Biochemist: What surface of the target does the binder cover?

Structural biologist: It lies across Staphylococcus shikimate kinase, over glycine-rich loops and the surrounding helices, where charged side chains mingle with nonpolar patches. Structures and outcomes are all computed rather than measured, with each binding change reflecting how a structure prediction model rates that variant's interface.

Biochemist: The target sequence is: MKKQIQKNEPLILIGFMGTGKSTLGEYIAFHENKTFADLDKVIEETVGKSIPSIFKDHGESKFRELEGEFLCESLEKYDIISTGGGIVESTSAMNTLSNLNNIIWLDTDIEIIYNRIKNDSNRPNASNKAFDDLKRLYLSRLSRYNEIAFSRIDTNIDIDILYQNLMNILNANDQYWRA

The starting binder, a 64-residue minibinder, is: SLAEFYDFIDELRDILKNGKKLSGEQREELKEFYKEYPDEFFRLLDYMYESDDYAQELFQIVIS

A model of the two together, with the target as the first chain:
């Protein structure tokens, strides 16, 4: 399916953990004077439970339903929405995302993601169970990110350059996004 | 059980949010839960990393 940027749709940031979705979303919102929501925080605040508590009390499948519900509600409230990395596992969210256009997939090498989560970029990578487990989850989601994204952006660059690149995408053809 | 795992993660999150350190027993228990539920750990970590500053500490425990 071929997507085109729609100047009046919200910006949706998708991607695996450690790619900086919320950091970039807040950065854009600040510089563009727009509103921002982290969908996972919206879910927790509205339900009144932590996500682990939702998983325990209702199961992971219920959380995936809530992702779809709150994504739809958030589209009418916010200019920029960052999503959890697992949103592509929600059938209802995927149905909604498939009909949206301004979806930017933030990505980078899994080794860079691992080092960011580990918070030790100076240690040599060694093959180990935790890296293999993380990589397995990452790989399991890639095709679904690719299916719904308008564009993929590599986040292994400075945030001000990342911001400029994203705004060039959103403002293509002299049509200014949410001006 | 998986329910016990989710309760435990939520408990650790609350401790860390209150500026407290995890005990040695809690650290070892996290490692034992991770051995049983590695996929579930990373699915929760995915949420916690973007929304919660304490995710890196939990990850460092399981790799130590």
């Amino acid at each position: 399916m071929k997507k085109q940027i729609q100047k009046n749709e919200p910006l949706i940031l998708i991607g695996f953990m450690g790619t900086g979705k919320s950091t970039l979303g807040e950065y854009i919102a600040f510089h563009e004077n727009k509103t921002f929501a982290d969908l996972d925080k919206v879910i927790e605040e509205t339900v009144g439970k932590s996500i682990p508590s939702i998983f325990k009390d209702h199961g992971e499948s219920k959380f995936r339903e809530l992702e779809g519900e709150f994504l739809c509600e958030s589209l009418e409230k916010y200019d920029i929405i960052s999503t959890g990395g697992g949103i592509v596992e929600s059938t209802s969210a995927m149905n909604t995302l498939s009909n949206l256009n301004n979806i930017i997939w933030l990505d980078t090498d899994i080794e860079i993601i691992y080092n960011r989560i580990k918070n030790d970029s100076n240690r040599p990578n060694a093959s180990n169970k935790a890296f293999d487990d993380l990589k397995r989850l990452y790989l399991s989601r890639l095709s679904r990110y690719n299916e719904i994204a308008f564009s993929r952006i590599d986040t292994n660059i400075d945030i001000d350059i990342l911001y400029q690149n994203l705004m060039n995408i959103l403002n293509a053809n002299d049509q200014y996004w949410r001006a | 059980s998986l329910a016990e795992f989710y309760d435990f993660i939520d408990e650790l999150r609350d401790i860390l949010k209150n500026g407290k350190k995890l005990s040695g027993e809690q650290r070892e228990e996290l490692k034992e839960f991770y051995k049983e539920y590695p996929d579930e750990f990373f699915r929760l970590l995915d949420y916690m990393y973007e929304s919660d500053d304490y995710a890196q500490e939990l990850f460092q425990i399981v790799i130590s």

Each step edits the best design so far and is compared with it. What comes first?

Structural biologist: Y49K and E50W, in the binder's third helix. Y49 rests against target M17, G18 and I117, while E50 forms a salt bridge with target K21 and a hydrogen bond to the S22 backbone. The pair gives a predicted loss. K49 pairs with target D38 and W50 meets I117, which apparently cannot replace the original grip on that loop.

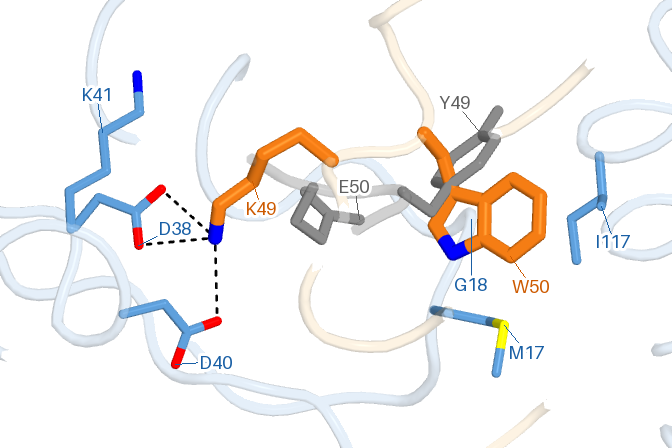
Y49K and E50W near target M17, G18, D38 and I117, with the old binder overlaid on the new pose, old side chains gray, new ones orange and target residues blue. Dashes in these pictures mark polar contacts in a single prediction; some don't hold up in repeat predictions, and the text doesn't count them.

Biochemist: What about Q56Y and Q60W in the fourth helix?

Structural biologist: These glutamines hydrogen-bond to the target backbone, Q56 at R116 and Q60 at K118. Predicted affinity falls sharply. W60 keeps its bond and reaches target D120 and R123, but Y56 only grazes I117, and binder Y49 leaves M17. Two bulky rings may fit this edge poorly.

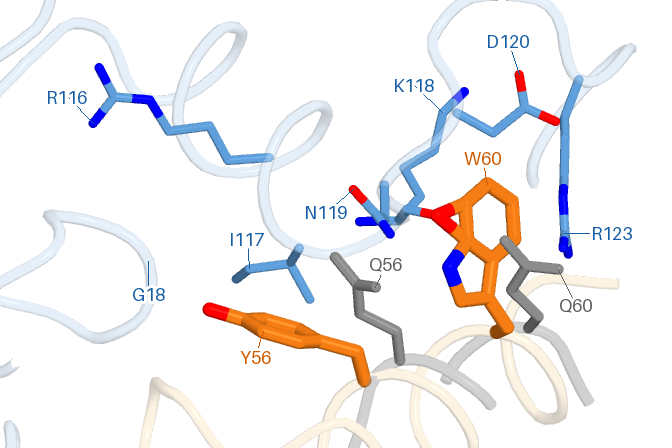
Q56Y and Q60W beside target R116, I117, K118, D120 and R123.

Biochemist: And D7E with Y47R?

Structural biologist: D7, in the binder's first helix, forms a salt bridge with target K56; Y47, in the third, lies against target D40 and I51. Predicted binding is about unchanged. E7 touches K56 without the bridge. R47 pairs with target D40 and E67 but approaches the positive R64, so attraction and repulsion may cancel.

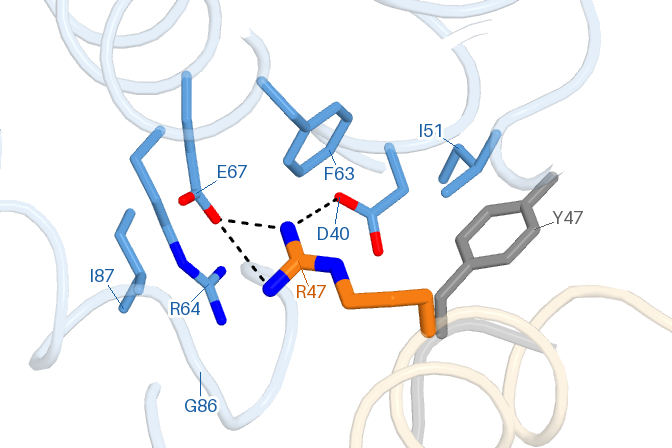
Y47R among target D40, I51, F63, R64 and E67.

Biochemist: What if D7S alone removes the charge facing target K56?

Structural biologist: The calculation is essentially indifferent. S7 hardly reaches K56, while binder D10 gains a hydrogen bond to target S53. That salt bridge seems dispensable, as exposed ones often are.

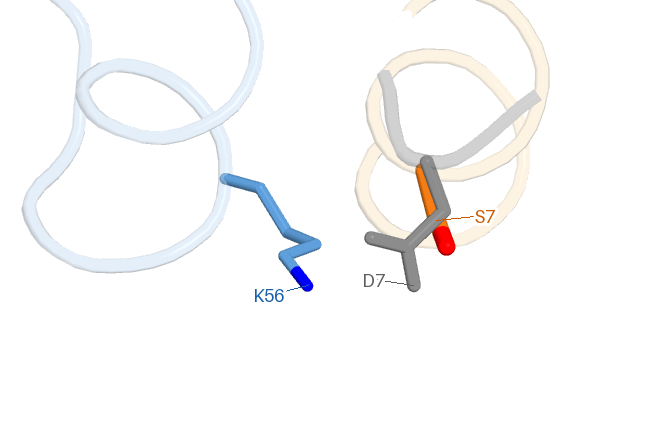
D7S beside target K56.

Biochemist: How does P38H fare?

Structural biologist: P38, early in the binder's third helix, only brushes target K129 and D133. The variant is predicted to bind worse. H38 contacts D133, but farther along, binder R43 leaves target L137 and D46 loses its hydrogen bond to the M17 backbone. Proline may help position this helix.

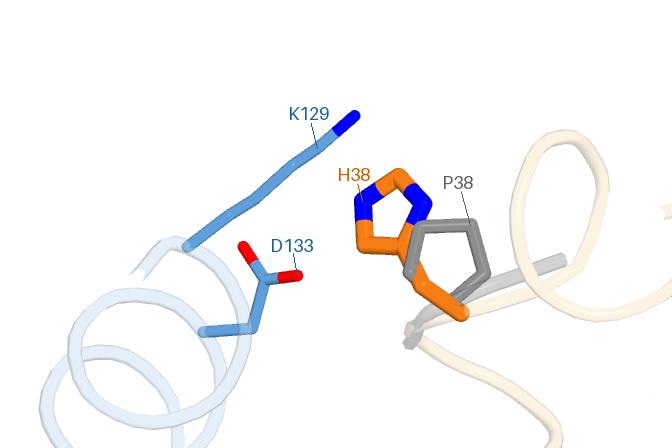
P38H near target K129 and D133.

Biochemist: What do A55V and F59M do?

Structural biologist: Both sit in the binder's fourth helix. A55 has no consistent contact, and F59 leans on target Y114, I117 and K118. The pair brings a predicted gain and becomes the best design so far. V55 reaches target M17, while M59 settles among I117, A130 and L134. Better nonpolar fit is a plausible reason, though neither edit can be credited separately.

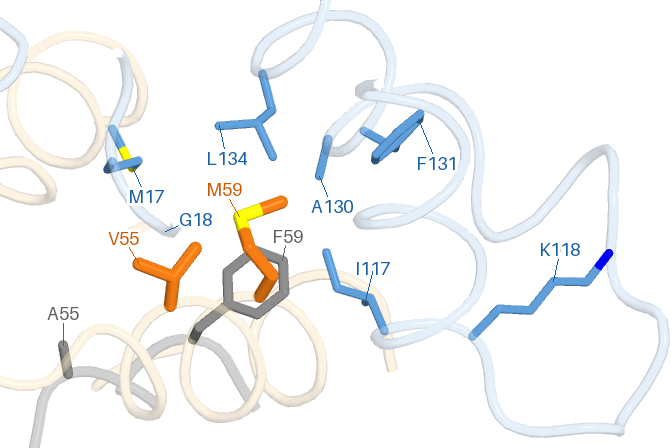
A55V and F59M with target M17, I117, A130 and L134.

Biochemist: From that design, what about D7E with Y34D?

Structural biologist: Binder D7 still pairs with target K56, and Y34, in the second helix, touches target A130. The calculation strongly disfavors the combination. E7 loses the salt bridge; D34 gains one with target K129 but sits near the negative D133. Given the earlier tolerance at position 7, I suspect replacing the ring with an acid, though this step does not isolate it.

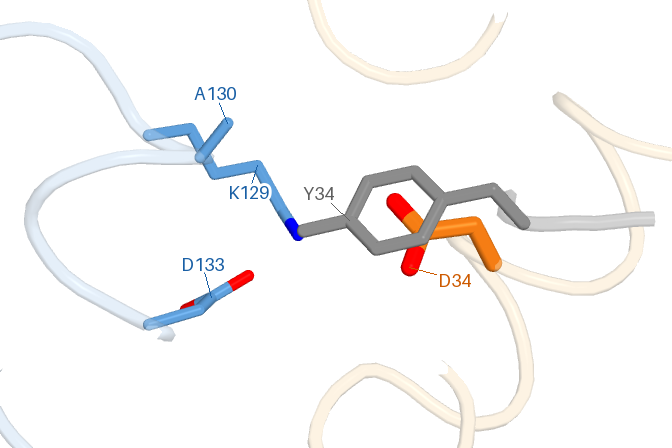
Y34D near target K129, A130 and D133.

Biochemist: And Q60I by itself?

Structural biologist: Binder Q60 now touches target I117 and hydrogen-bonds to its backbone. Predicted affinity holds about level. I60 keeps the contact without the bond, suggesting that a nonpolar side chain can serve here too. The edit is not kept.

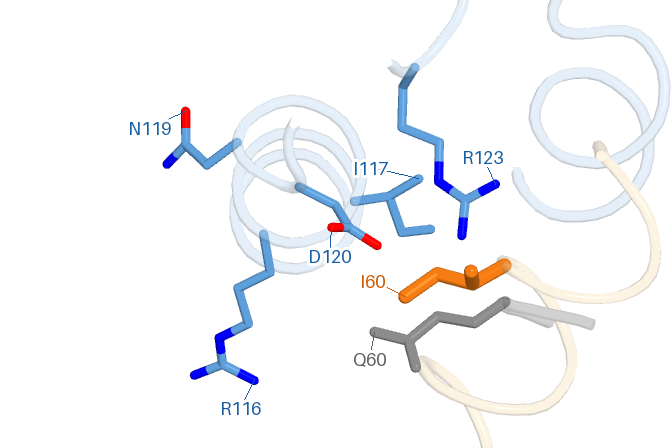
Q60I near target R116, I117 and N119.

Biochemist: What happens with L45V and D52K?

Structural biologist: L45, in the binder's third helix, touches target M17. D52, in the following loop, meets target G18 and hydrogen-bonds to the G20 backbone. The result is a predicted loss. V45 still touches M17, but K52 has no lasting contact. Backbone NH groups in such loops suit an acid, which may explain the cost, although the smaller valine could contribute.

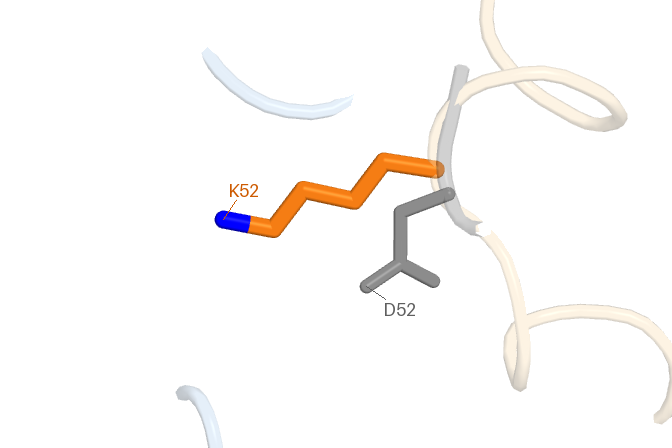
D52K with the old binder overlaid on the new pose and no target residue close enough to draw.

Biochemist: How about R13S and Q60E?

Structural biologist: R13, in the binder's first helix, pairs with target E44 and touches P52; Q60 has its bond to target I117. This variant is disfavored by the calculation. S13 loses both partners, and E60 only skims target I117 and N119. Glutamate cannot donate a hydrogen bond as glutamine does, but isoleucine was tolerated there, so the new charge or the missing arginine may matter more.

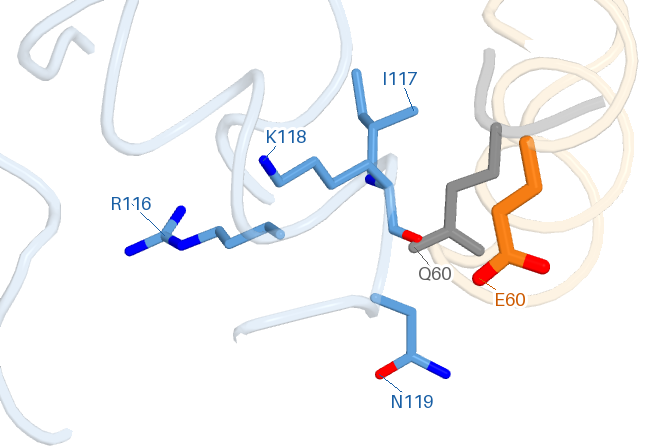
Q60E beside target R116, I117, K118 and N119.

Biochemist: And L45I together with Q56I?

Structural biologist: Binder L45 contacts target M17, and Q56 lies along target R116 and I117. There is no clear predicted change. Both isoleucines keep those partners, probably supplying similar nonpolar surface, and the best design so far stands.

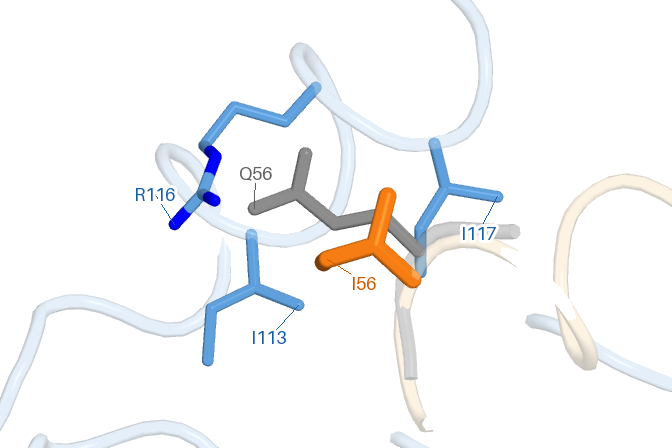
Q56I near target I113, R116 and I117.

Biochemist: What do you make of D46Y with M59L?

Structural biologist: D46, in the binder's third helix, touches target G85 and forms a salt bridge with R141; M59 sits among target I117, A130 and L134. The pair is predicted to bind much worse. Y46 makes broad contact, including target F16, M17 and L137, and hydrogen-bonds to R141 and Y145. L59 retains only I117. The pose shifts, perhaps to accommodate the ring, and binder V55 leaves M17.

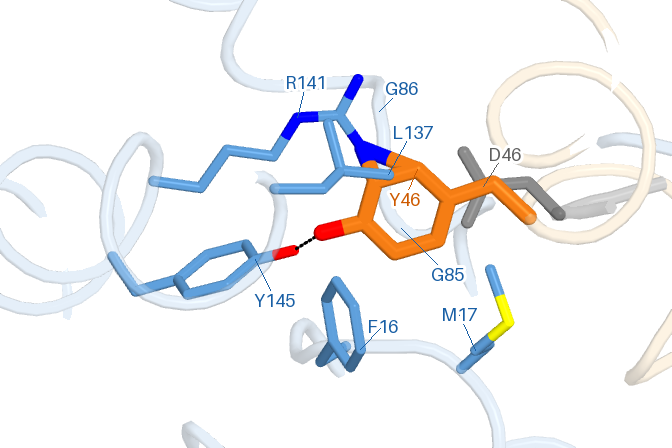
D46Y among target F16, M17, G85, L137, R141 and Y145.

Biochemist: And M59L alone, with the methionine's same three partners at stake?

Structural biologist: Predicted affinity rises, making this the best design so far. L59 touches target I117 and L134, while binder Y34 regains a hydrogen bond to target D133 and D46 forms a backbone bond with G85. Leucine's compact shape may seat the binder better. This also points to D46Y as the cause of the previous loss, despite its extensive contacts.

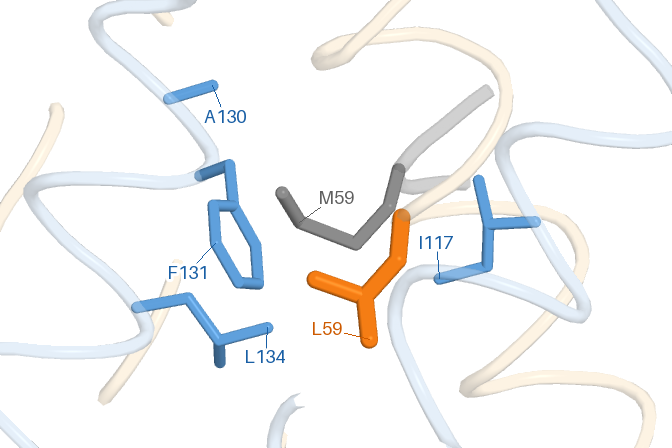
M59L with target I117, A130, F131 and L134.

Biochemist: What about A3E and L45D on that background?

Structural biologist: A3, in the binder's first helix, touches target K56, and L45 touches target M17. A large predicted loss follows. E3 stays against K56, but D45 scarcely meets M17, and the pose shifts. Placing a charge against methionine is a likely cost, though the edits are not separated.

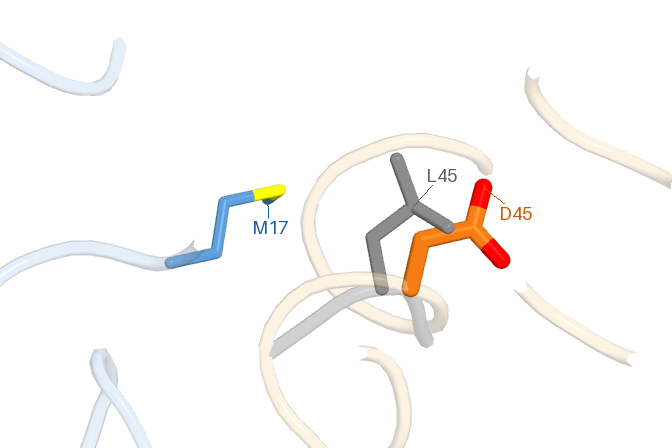
L45D beside target M17.

Biochemist: How do Y47Q and I63M turn out?

Structural biologist: Binder Y47 now contacts target D40, I51, F55, F63 and G84 and hydrogen-bonds to R64. I63, near the binder's end, touches target I117, A130 and F131. The calculation favors the pair, which becomes the best design so far. Q47 hydrogen-bonds to target D40, R64 and E67, while M63 lies against Y114, I117 and K118. A neutral amide both donates and accepts hydrogen bonds, so it may suit these mixed charges better than arginine did. The credit could still belong to either edit.

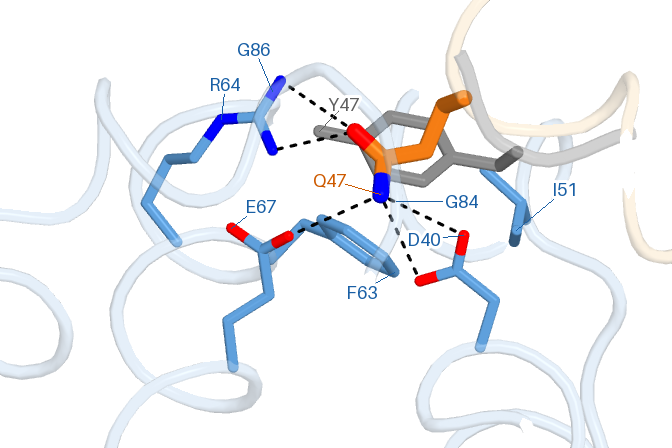
Y47Q among target D40, I51, F63, R64 and E67.

Biochemist: What follows from E50D with Q56I?

Structural biologist: Binder E50 pairs with target K21 and hydrogen-bonds to the G20 and S22 backbone; Q56 bonds to the target backbone at R116 and I117. Predicted affinity falls. I56 still touches both residues, but D50 makes no stable contact. Q56I was tolerated in an earlier pair, so aspartate's shorter reach is the likelier explanation.

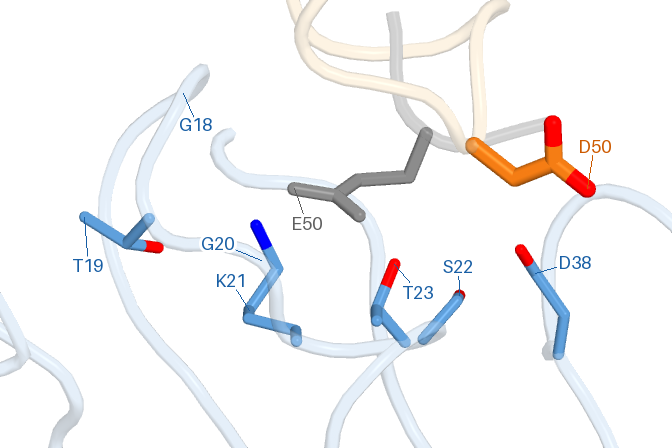
E50D near target G18, T19, G20, K21 and S22.

Biochemist: And D52E?

Structural biologist: In the best design so far, this binder loop residue has no persistent target contact. The edit is predicted to bind worse. E52 approaches target E44, suggesting that the extra length brings like charges too close.

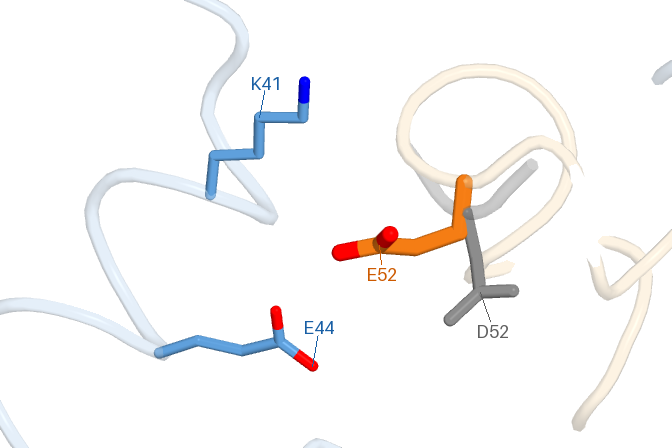
D52E near target K41 and E44.

Biochemist: What about M48V and S64N?

Structural biologist: M48, in the binder's third helix, spans target I51 and P52, while the terminal S64 makes no regular contact. The calculation disfavors them. N64 reaches target K118, but V48 keeps only I51, and binder Y6 also leaves P52. Poorer coverage of that proline may be responsible.

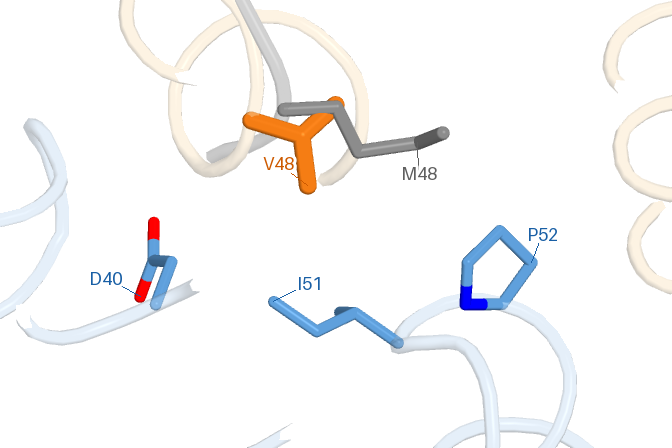
M48V beside target D40, I51 and P52.

Biochemist: Which design is best overall?

Structural biologist: The one carrying A55V, F59L (by way of methionine), Y47Q and I63M. It is predicted to bind far better than the start, and its modelled interface is confident.

Its sequence is: SLAEFYDFIDELRDILKNGKKLSGEQREELKEFYKEYPDEFFRLLDQMYESDDYVQELLQIVMS

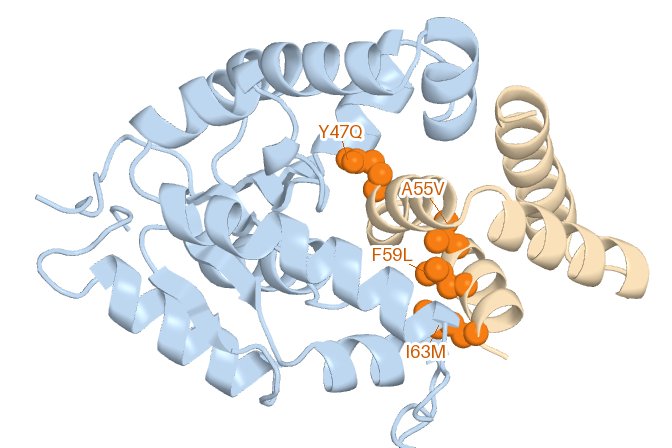
The final complex, with the target pale blue, the binder pale orange and side chains that differ from the start as orange spheres.

Biochemist: So what does this target want from a binder?

Structural biologist: The predictions favor a third helix that supplies distinct chemistry along its length: a small acid at binder position 46 for target R141, a longer acid at 50 for target K21 and its neighboring backbone, and a neutral amide at 47 among target D40, R64 and E67. Around these, binder F42 covers target A130 and L134, Y49 covers target M17, and Y6, L44 and M48 surround target P52, with D10 bonding to target S50 and S53.

In the fourth helix, they favor leucine at 59 against target I117, in a design with valine at 55 and methionine at 63. Binder positions 7 and 60 allow some latitude.

The predictions argue against a bulky ring at binder position 46, replacing P38 with histidine, and lengthening D52. Less certainly, since the edits came in pairs, they discourage acids at 34 and 45, lysine at 52, shorter side chains at 48 and 50, and aromatics at both 56 and 60. Matching size and charge to each patch appears to matter more than adding contacts.